Shaping a nanobody against an S1 domain

The surface considered here is a patch of strands and adjoining loops on the S1 motif domain of polyribonucleotide nucleotidyltransferase from Clostridium beijerinckii. It presents a mixture of aromatic, aliphatic and charged side chains to the binder, a nanobody of 124 residues.

Target sequence: GEVYLGKVTKITTFGAFVEILPSKEGLVHISKLAKERVNKVEDVVSIGDEILVKVTEIDNQGRINLSRK

Starting nanobody: QVQLQESGGGLVQAGGSLRLSCTTSGFTDRNSIISWFRQAPGEEREFVGAIDVLTGRTDYADSVKGRFTISRDNAKNTFYLQMNSLKTEDTAVYYCAKSAESSDGSDDDDVDYWGQGTQVTVSS

Co-folded model of the target and the binder:
Amino acid sequence: GEVYLGKVTKITTFGAFVEILPSKEGLVHISKLAKERVNKVEDVVSIGDEILVKVTEIDNQGRINLSRK
Amino acid sequence: QVQLQESGGGLVQAGGSLRLSCTTSGFTDRNSIISWFRQAPGEEREFVGAIDVLTGRTDYADSVKGRFTISRDNAKNTFYLQMNSLKTEDTAVYYCAKSAESSDGSDDDDVDYWGQGTQVTVSS
């Protein structure tokens, strides 16, 4: 549940990758980018943006899920 | 326990259409990405397209965009790759794959489970 100021590194159809620490990156799923429905990821974030994100899950392969909500 | 099985491959002439199926079992997680990859002999495996199971959103490699469509049936245990306007360069073994939602589905290093593959051969 920790909150980080992360930097958006990649935009995909399904969400945005965000670097939260050096060499640590997670995905903000499109459903977690805003309270309301988001039509396109690039409508709400751009590569290089600094956004506050919360760690919601780390899977058994170390992949990090993030949320902006 | 998760198993993916492709079917529907075969020989088709250029300009033709073919529909591949990916039947899943042991798979109940709605927080998944189902992807299609392909590999021609001597080539690296190439992303074709993906569907986000939760939202139904799809994404495609530029090489197939506008020609290929991913969908699923209402029972949610079978995913389809509809291939139209096929070209000889589409000849490959096609694989379906499952990744966690924490992946964008385009990186084969993030795949949790692979199918066995089905051969598609496009003749001129």

All structures and binding outcomes below are computed predictions, and none comes from an experiment. Numbering runs sequentially along each chain and follows no antibody scheme. Substitutions are always in the binder, and each round is compared with the parent sequence, the best design up to that point.

Round 1 makes p.Arg57Leu + p.Glu101Tyr, in the binding loops CDR2 and CDR3. The starting nanobody cannot be placed reliably on the target, so the old residues have no contacts to describe. Predicted binding is slightly improved, and both substitutions are kept. Leu57 rests against target Phe14 and Ile30, while Tyr101 packs against target His29 and hydrogen-bonds to it. Trading charges for hydrophobic surface plausibly suits these partners, though either substitution could be responsible.

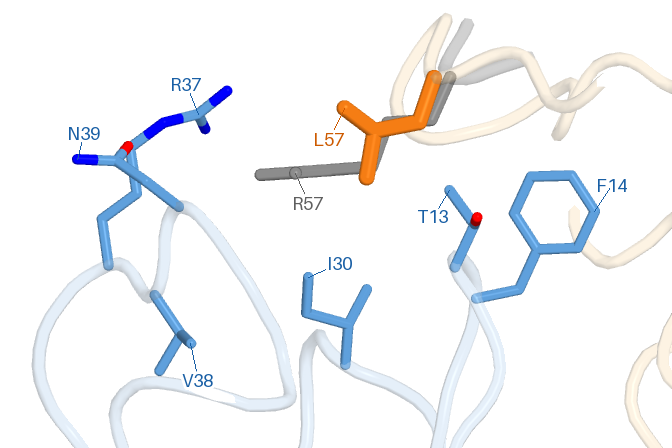
The p.Arg57Leu site near target Phe14 and Ile30, with the old side chain gray, the new one orange and target residues blue. Only one of the repeated predictions is pictured each time, with dashes for its possible hydrogen bonds; the description keeps to bonds found in a majority of the models.

Round 2 makes p.Ala100Pro + p.Ser102Tyr in CDR3. Ala100 only grazes target Asp59 and Arg63; Ser102 hydrogen-bonds to both and lies against Arg63. Predicted affinity rises slightly, and the pair enters the parent sequence. Pro100 meets target Arg63, and Tyr102 spreads over target Leu27, Glu57, Asp59, Arg63 and Asn65, still bonding to Asp59. The hydrogen bond of binder Tyr101 moves from target His29 to Asn65. The broader packing may be partly offset by lost hydrogen bonds, from binder Asp59 to target Thr13 and from binder Asp112 to target Gln61.

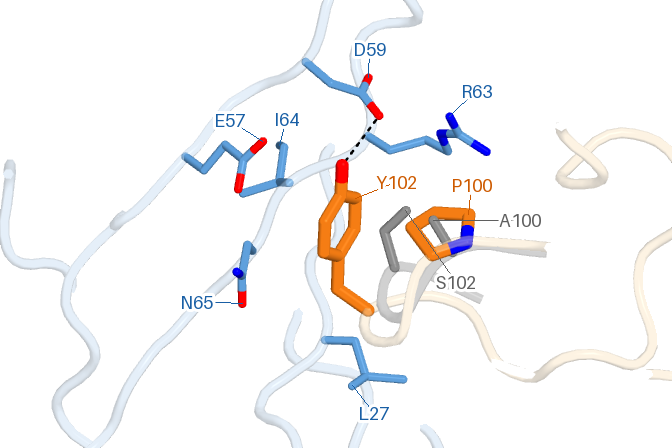
The p.Ala100Pro + p.Ser102Tyr sites with target Leu27, Asp59, Arg63 and Asn65.

Round 3 tests p.Asp52Leu + p.Tyr101Ser. Asp52, in CDR2, touches target Phe14 and His29 and hydrogen-bonds to the histidine; Tyr101 touches target His29 and Asn65 and bonds to the asparagine. The variant is predicted to bind worse and is discarded. It has no dependable placement, perhaps because two side chains that hold target His29 are replaced together.

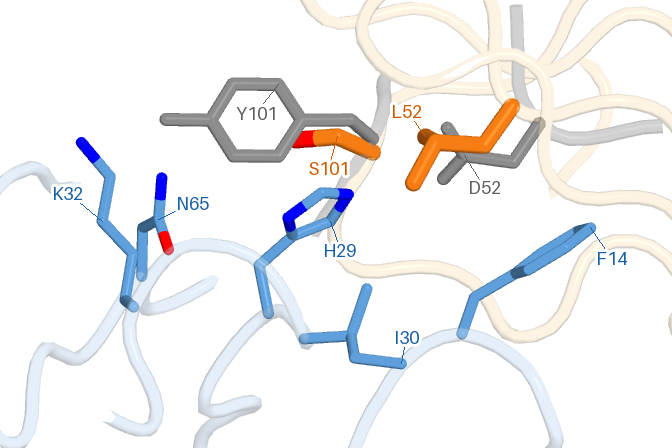
The p.Asp52Leu + p.Tyr101Ser sites with target Phe14, His29 and Asn65.

Round 4, p.Tyr101Glu + p.Tyr102Ser, replaces the ring on target His29 and the ring spanning target Leu27, Asp59 and Arg63. Predicted binding is essentially unchanged, and the parent sequence stands. Ser102 makes only glancing contacts, but Glu101 stays against target His29 and forms a salt bridge with target Lys32. Binder Asp110 gains another with target Arg63. These charge pairs may compensate for the lost aromatic packing.

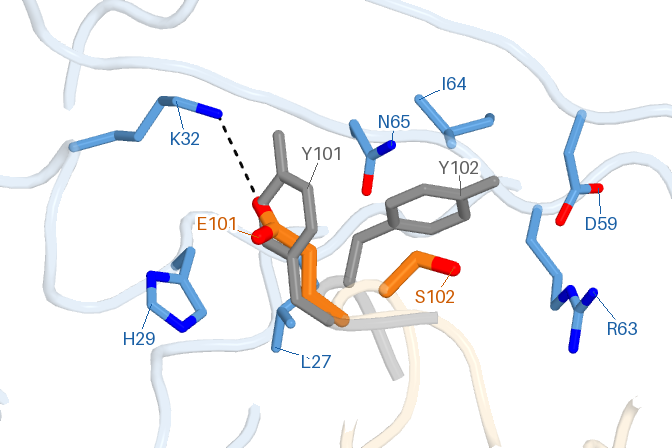
The p.Tyr101Glu + p.Tyr102Ser sites with target His29, Lys32 and Arg63.

Round 5 introduces p.Asp52Phe + p.Leu54Glu in CDR2. Asp52 hydrogen-bonds to target His29, whereas Leu54 just brushes target His29 and Ser31. Predicted affinity falls sharply, and neither substitution is kept. No reliable complex emerges. Phenylalanine cannot supply the aspartate's hydrogen bond and may be too bulky, although the new glutamate could also contribute.

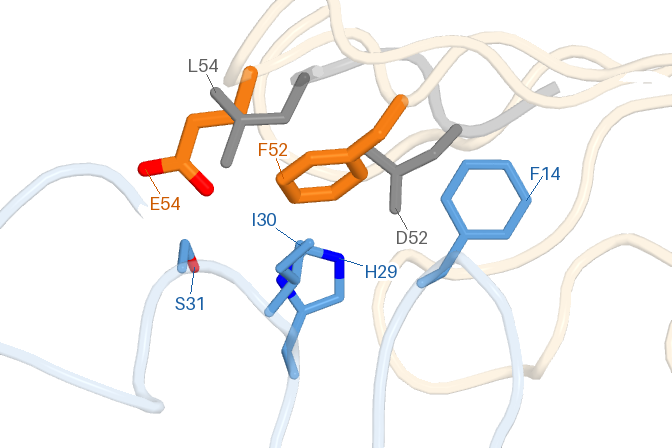
The p.Asp52Phe + p.Leu54Glu sites with target Phe14, His29 and Ser31.

Round 6 combines p.Asp52Phe + p.Pro100Tyr. Asp52 lies against target Phe14 and His29, and Pro100 against target Arg63. Predicted binding is much weaker, so the parent sequence is retained. The binder's position is again uncertain. Every replacement of Asp52 so far has this result, suggesting a need for a small polar group beside target His29, but each has come with another substitution.

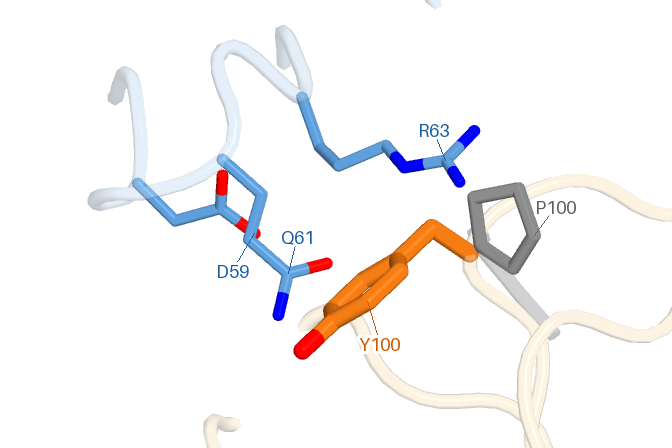
The p.Pro100Tyr site with target Asp59, Gln61 and Arg63, the old binder superimposed on the new pose.

Round 7 makes p.Ser32Phe in CDR1, where the serine has no persistent contact with the target. Predicted binding is greatly improved, and Phe32 is carried forward. The new ring has no persistent target contact either, although binder Asp112 regains its hydrogen bond to target Gln61. The gain belongs to this substitution, yet direct contacts do not explain it. The ring may help settle the binding loops.

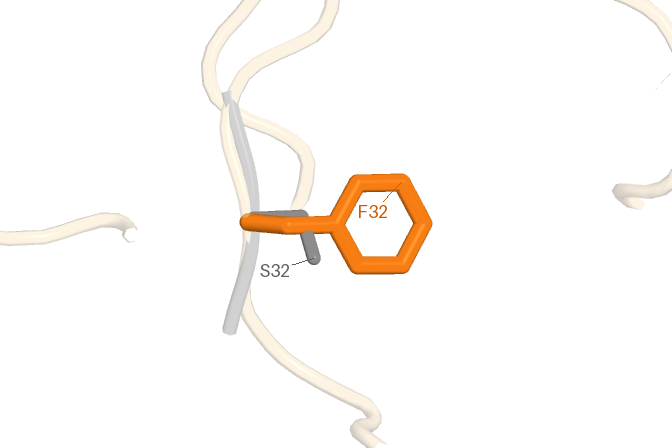
The p.Ser32Phe site, with no target residue near enough to draw.

Round 8, p.Tyr102Phe, removes the hydroxyl from a residue that hydrogen-bonds to target Asp59 and covers target Leu27, Glu57, Arg63 and Asn65. Predicted binding is probably reduced, and tyrosine stays. Phe102 preserves most of the packing, exchanging target Leu27 for Ile64, but loses the hydrogen bond. This tentatively suggests that the hydroxyl adds something beyond the ring.

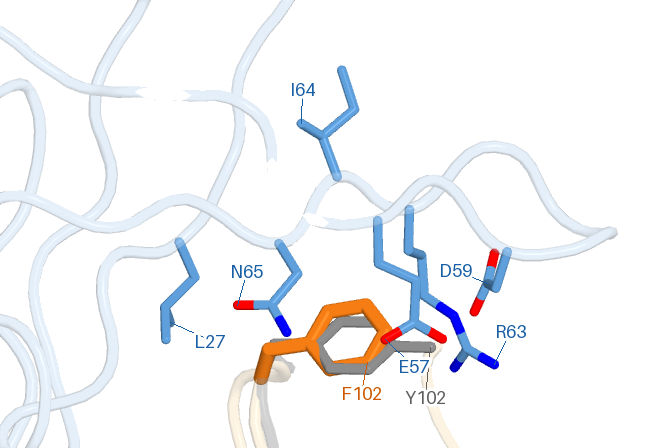
The p.Tyr102Phe site with target Leu27, Asp59, Arg63 and Ile64.

Round 9 applies p.Pro100Ala + p.Tyr102Ser to the proline on target Arg63 and the tyrosine on the patch around target Asp59. The design is predicted to bind far worse and is set aside. It has no well-defined position on the target. As this reverses round 2, it supports the value of the pair without separating their roles.

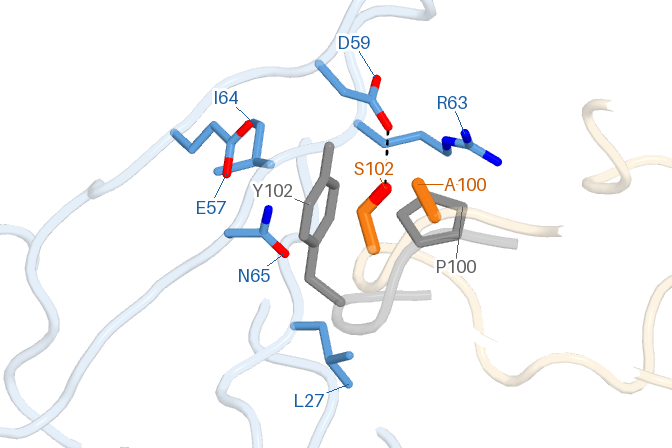
The p.Pro100Ala + p.Tyr102Ser sites with target Leu27, Asp59 and Arg63.

Round 10 makes p.Tyr101Phe, where the tyrosine lies on target His29 and hydrogen-bonds to target Asn65. Predicted affinity is about the same, and the parent sequence keeps Tyr101. Phe101 packs against both target residues without the hydrogen bond, so this hydroxyl appears dispensable.

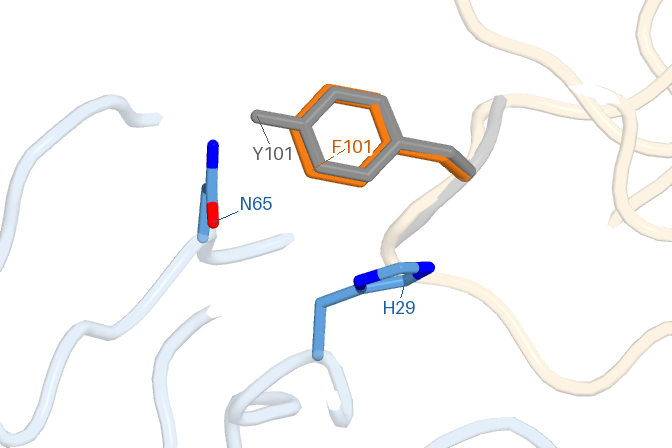
The p.Tyr101Phe site with target His29 and Asn65.

Round 11 tests p.Ser103Phe + p.Asp109Leu in CDR3. Ser103 lightly touches target Phe17 and Leu27, and Asp109 has no lasting target contact. Predicted binding is greatly reduced, and the pair is dropped. Phe103 and binder Asp59 gain packing against target Phe14. Binder Tyr102 now reaches target Phe17 and bonds to the backbone of target Glu25, losing its bond to target Asp59. Binder Tyr101 loses its bond to target Asn65, and binder Leu54 its packing against target His29. The added bulk may push CDR3 out of register.

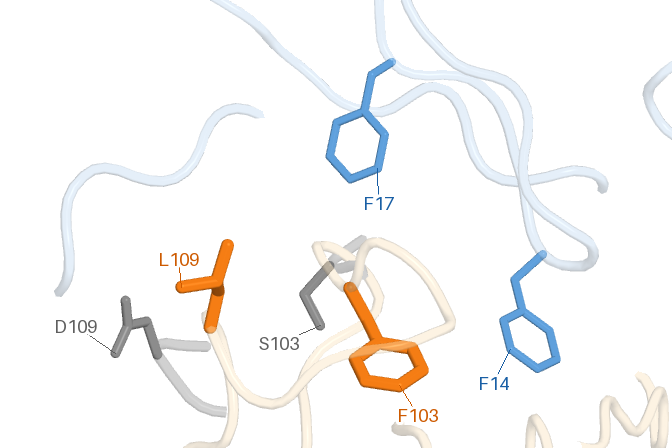
The p.Ser103Phe + p.Asp109Leu sites with target Phe14 and Phe17.

Round 12 makes p.Ser103Ala + p.Asp109Ser, again replacing the serine near target Phe17 and Leu27 and the aspartate with no steady partner. A slight rise in predicted affinity carries both into the parent sequence. Ala103 skims target Phe17 and Arg63, Ser109 makes no lasting contact, and binder Tyr101 regains packing against target Asn65. Small side chains may let the loop sit more comfortably than the large ones of round 11.

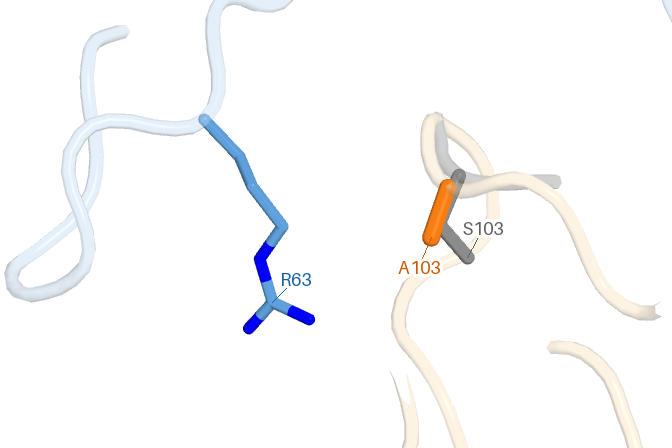
The p.Ser103Ala site with target Arg63.

Round 13 introduces p.Gly105Ala + p.Ser106Arg at CDR3 positions that do not consistently touch the target. Predicted binding is stronger, and both are adopted. Ala105 now lies against target Phe14, while Arg106 finds no steady partner. The added methyl group may supply packing and restrain the loop, but an indirect effect of the arginine cannot be excluded.

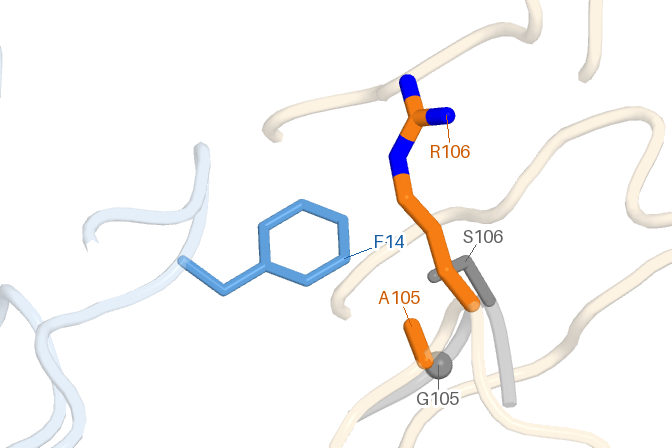
The p.Gly105Ala + p.Ser106Arg sites with target Phe14.

Round 14 makes p.Leu54Lys + p.Tyr101Ile. Both old residues rest on target His29, and Tyr101 also bonds to target Asn65. This variant is predicted to bind worse and is not kept. Both new residues still touch target His29, and Lys54 hydrogen-bonds to target Ser31, but its charge sits close to target Lys32. Ile101 gives up target Asn65, and binder Tyr102 loses target Glu57. Repulsion and lost contacts may outweigh a new salt bridge from binder Asp110 to target Arg63.

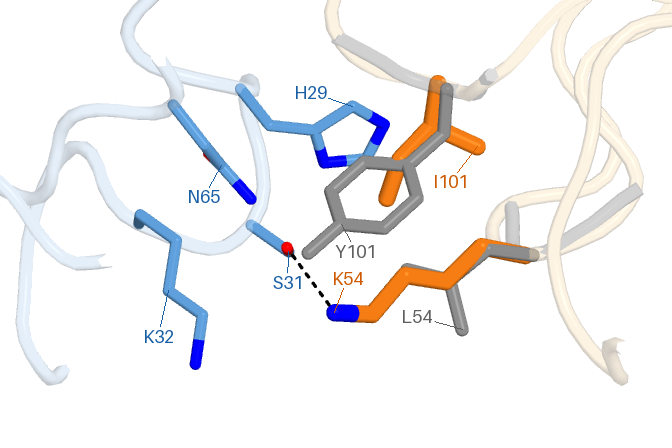
The p.Leu54Lys + p.Tyr101Ile sites with target His29, Ser31, Lys32 and Asn65.

Round 15 tests p.Leu54Ser + p.Asp110Glu. Leu54 packs against target His29, and Asp110, in CDR3, shares a backbone hydrogen bond with target Arg63. Predicted affinity falls steeply, leaving the parent sequence in place. Ser54 hardly reaches target His29, Glu110 pairs with target Lys10, and the binder shifts, bringing CDR2 onto target Arg37 and Asn39. Binder Ala50 and Asp59 lose target Phe14, and binder Pro100 loses target Arg63. The new contacts seem a poor exchange for that packing.

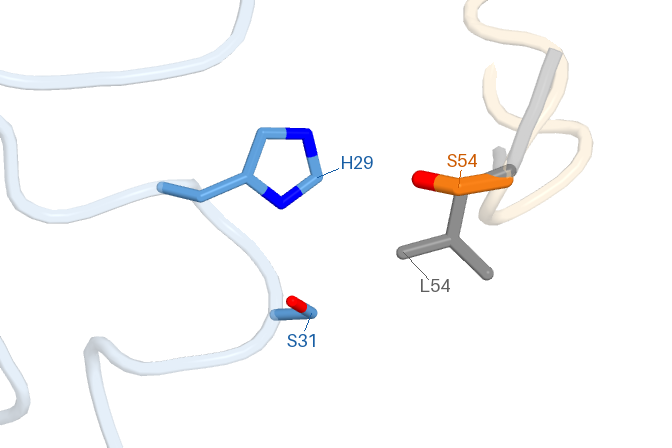
The p.Leu54Ser site with target His29 and Ser31.

Round 16, p.Tyr101Trp + p.Tyr102Ser, replaces the tyrosines bonded to target Asn65 and Asp59, respectively. Predicted binding is far weaker, and the variant is discarded. Trp101 retains only target His29, Ser102 only target Arg63, and binder Leu54 loses its packing on His29. A larger ring at 101 apparently cannot compensate as the charge pairs of round 4 may have done, although that round had an earlier parent sequence.

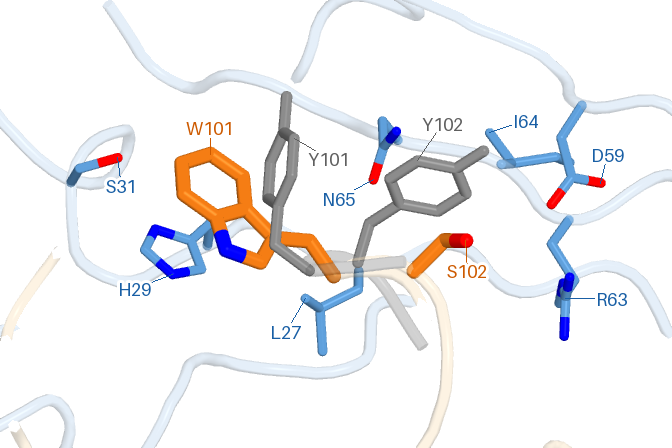
The p.Tyr101Trp + p.Tyr102Ser sites with target His29, Asp59, Arg63 and Asn65.

Round 17 makes p.Asp104Gly + p.Ala105Leu in CDR3. Asp104 forms a salt bridge with target Lys10 and lies against target Phe17; Ala105 touches target Phe14. Predicted binding is severely reduced, and neither substitution is retained. The complex can no longer be modelled with confidence. Loss of the charge pair, a looser backbone and crowding by leucine are all possible causes.

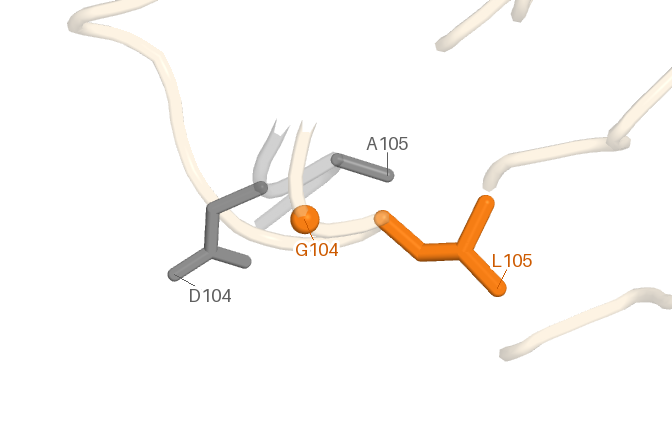
The p.Asp104Gly + p.Ala105Leu sites, with the old binder superimposed on the new pose and no target residue near enough to draw.

Round 18 introduces p.Tyr101Pro + p.Tyr102Ser, where the old rings cover target His29, Asn65 and the patch around target Asp59. The variant is predicted to bind much worse, and the parent sequence stands. Pro101 only grazes target Leu27 and His29, while binder Ser102, Ala103 and Asp110 gather on target Arg63. Binder Leu54 loses its packing on target His29, and binder Asp112 its bond to target Gln61. The Asp110 salt bridge of round 4 returns, but seems insufficient here, with both rings gone and no partner for target Lys32.

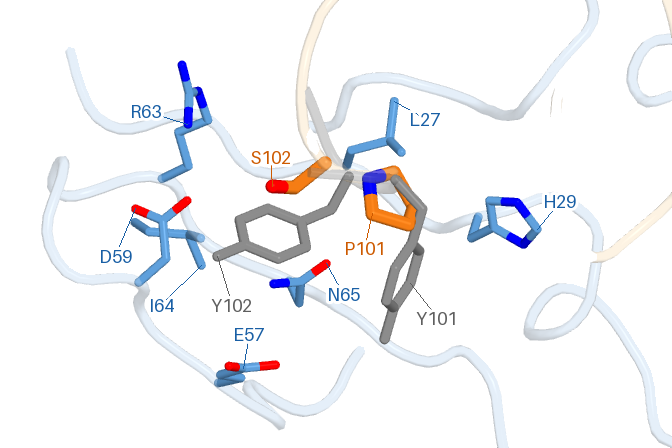
The p.Tyr101Pro + p.Tyr102Ser sites with target Leu27, His29, Asp59 and Arg63.

The best design is the one formed in round 13. It carries p.Ser32Phe + p.Arg57Leu + p.Ala100Pro + p.Glu101Tyr + p.Ser102Tyr + p.Ser103Ala + p.Gly105Ala + p.Ser106Arg + p.Asp109Ser, has a confidently modelled interface, and is predicted to bind far better than the starting nanobody.

Final sequence: QVQLQESGGGLVQAGGSLRLSCTTSGFTDRNFIISWFRQAPGEEREFVGAIDVLTGLTDYADSVKGRFTISRDNAKNTFYLQMNSLKTEDTAVYYCAKSPYYADARDDSDVDYWGQGTQVTVSS

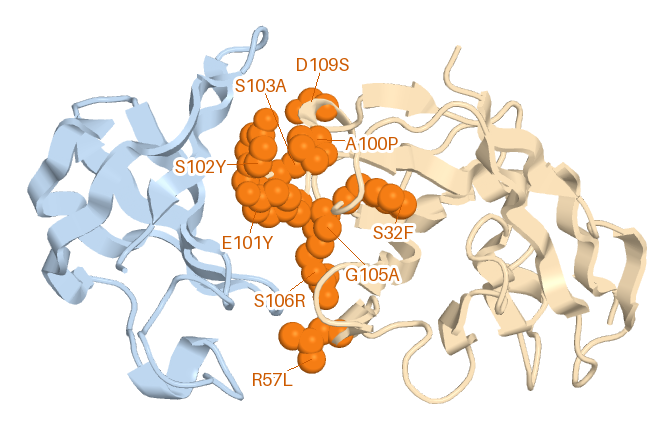
The whole final complex, with the target pale blue, the binder pale orange and side chains that differ from the start as orange spheres.

For this target, the predictions favor compact packing around target Phe14, supplied by binder Ile33, Ala50, Asp52, Leu57, Asp59 and Ala105. Beside target His29 they favor a small hydrogen-bonding residue, Asp52, together with a hydrophobic Leu54 and either tyrosine or phenylalanine at binder position 101. The patch formed by target Leu27, Glu57, Asp59, Arg63 and Asn65 is best served by binder Tyr102, probably including its hydroxyl, with Pro100 alongside. Binder aspartates complete the interface: Asp104 pairs with target Lys10, Asp110 and Asp112 engage target Arg63, and Asp112 also bonds to target Gln61. Phenylalanine at binder position 32 is strongly favored despite having no steady target contact.

The predictions count against hydrophobic replacements of binder Asp52, charged or small polar residues at 54, bulky residues at 103, 105 and 109, loss of Asp104 and lengthening of Asp110. They also disfavor serine at 102, which is tolerated as a replacement only alongside Glu101. These cautions all come from paired substitutions, so they apply most firmly to the combinations tested.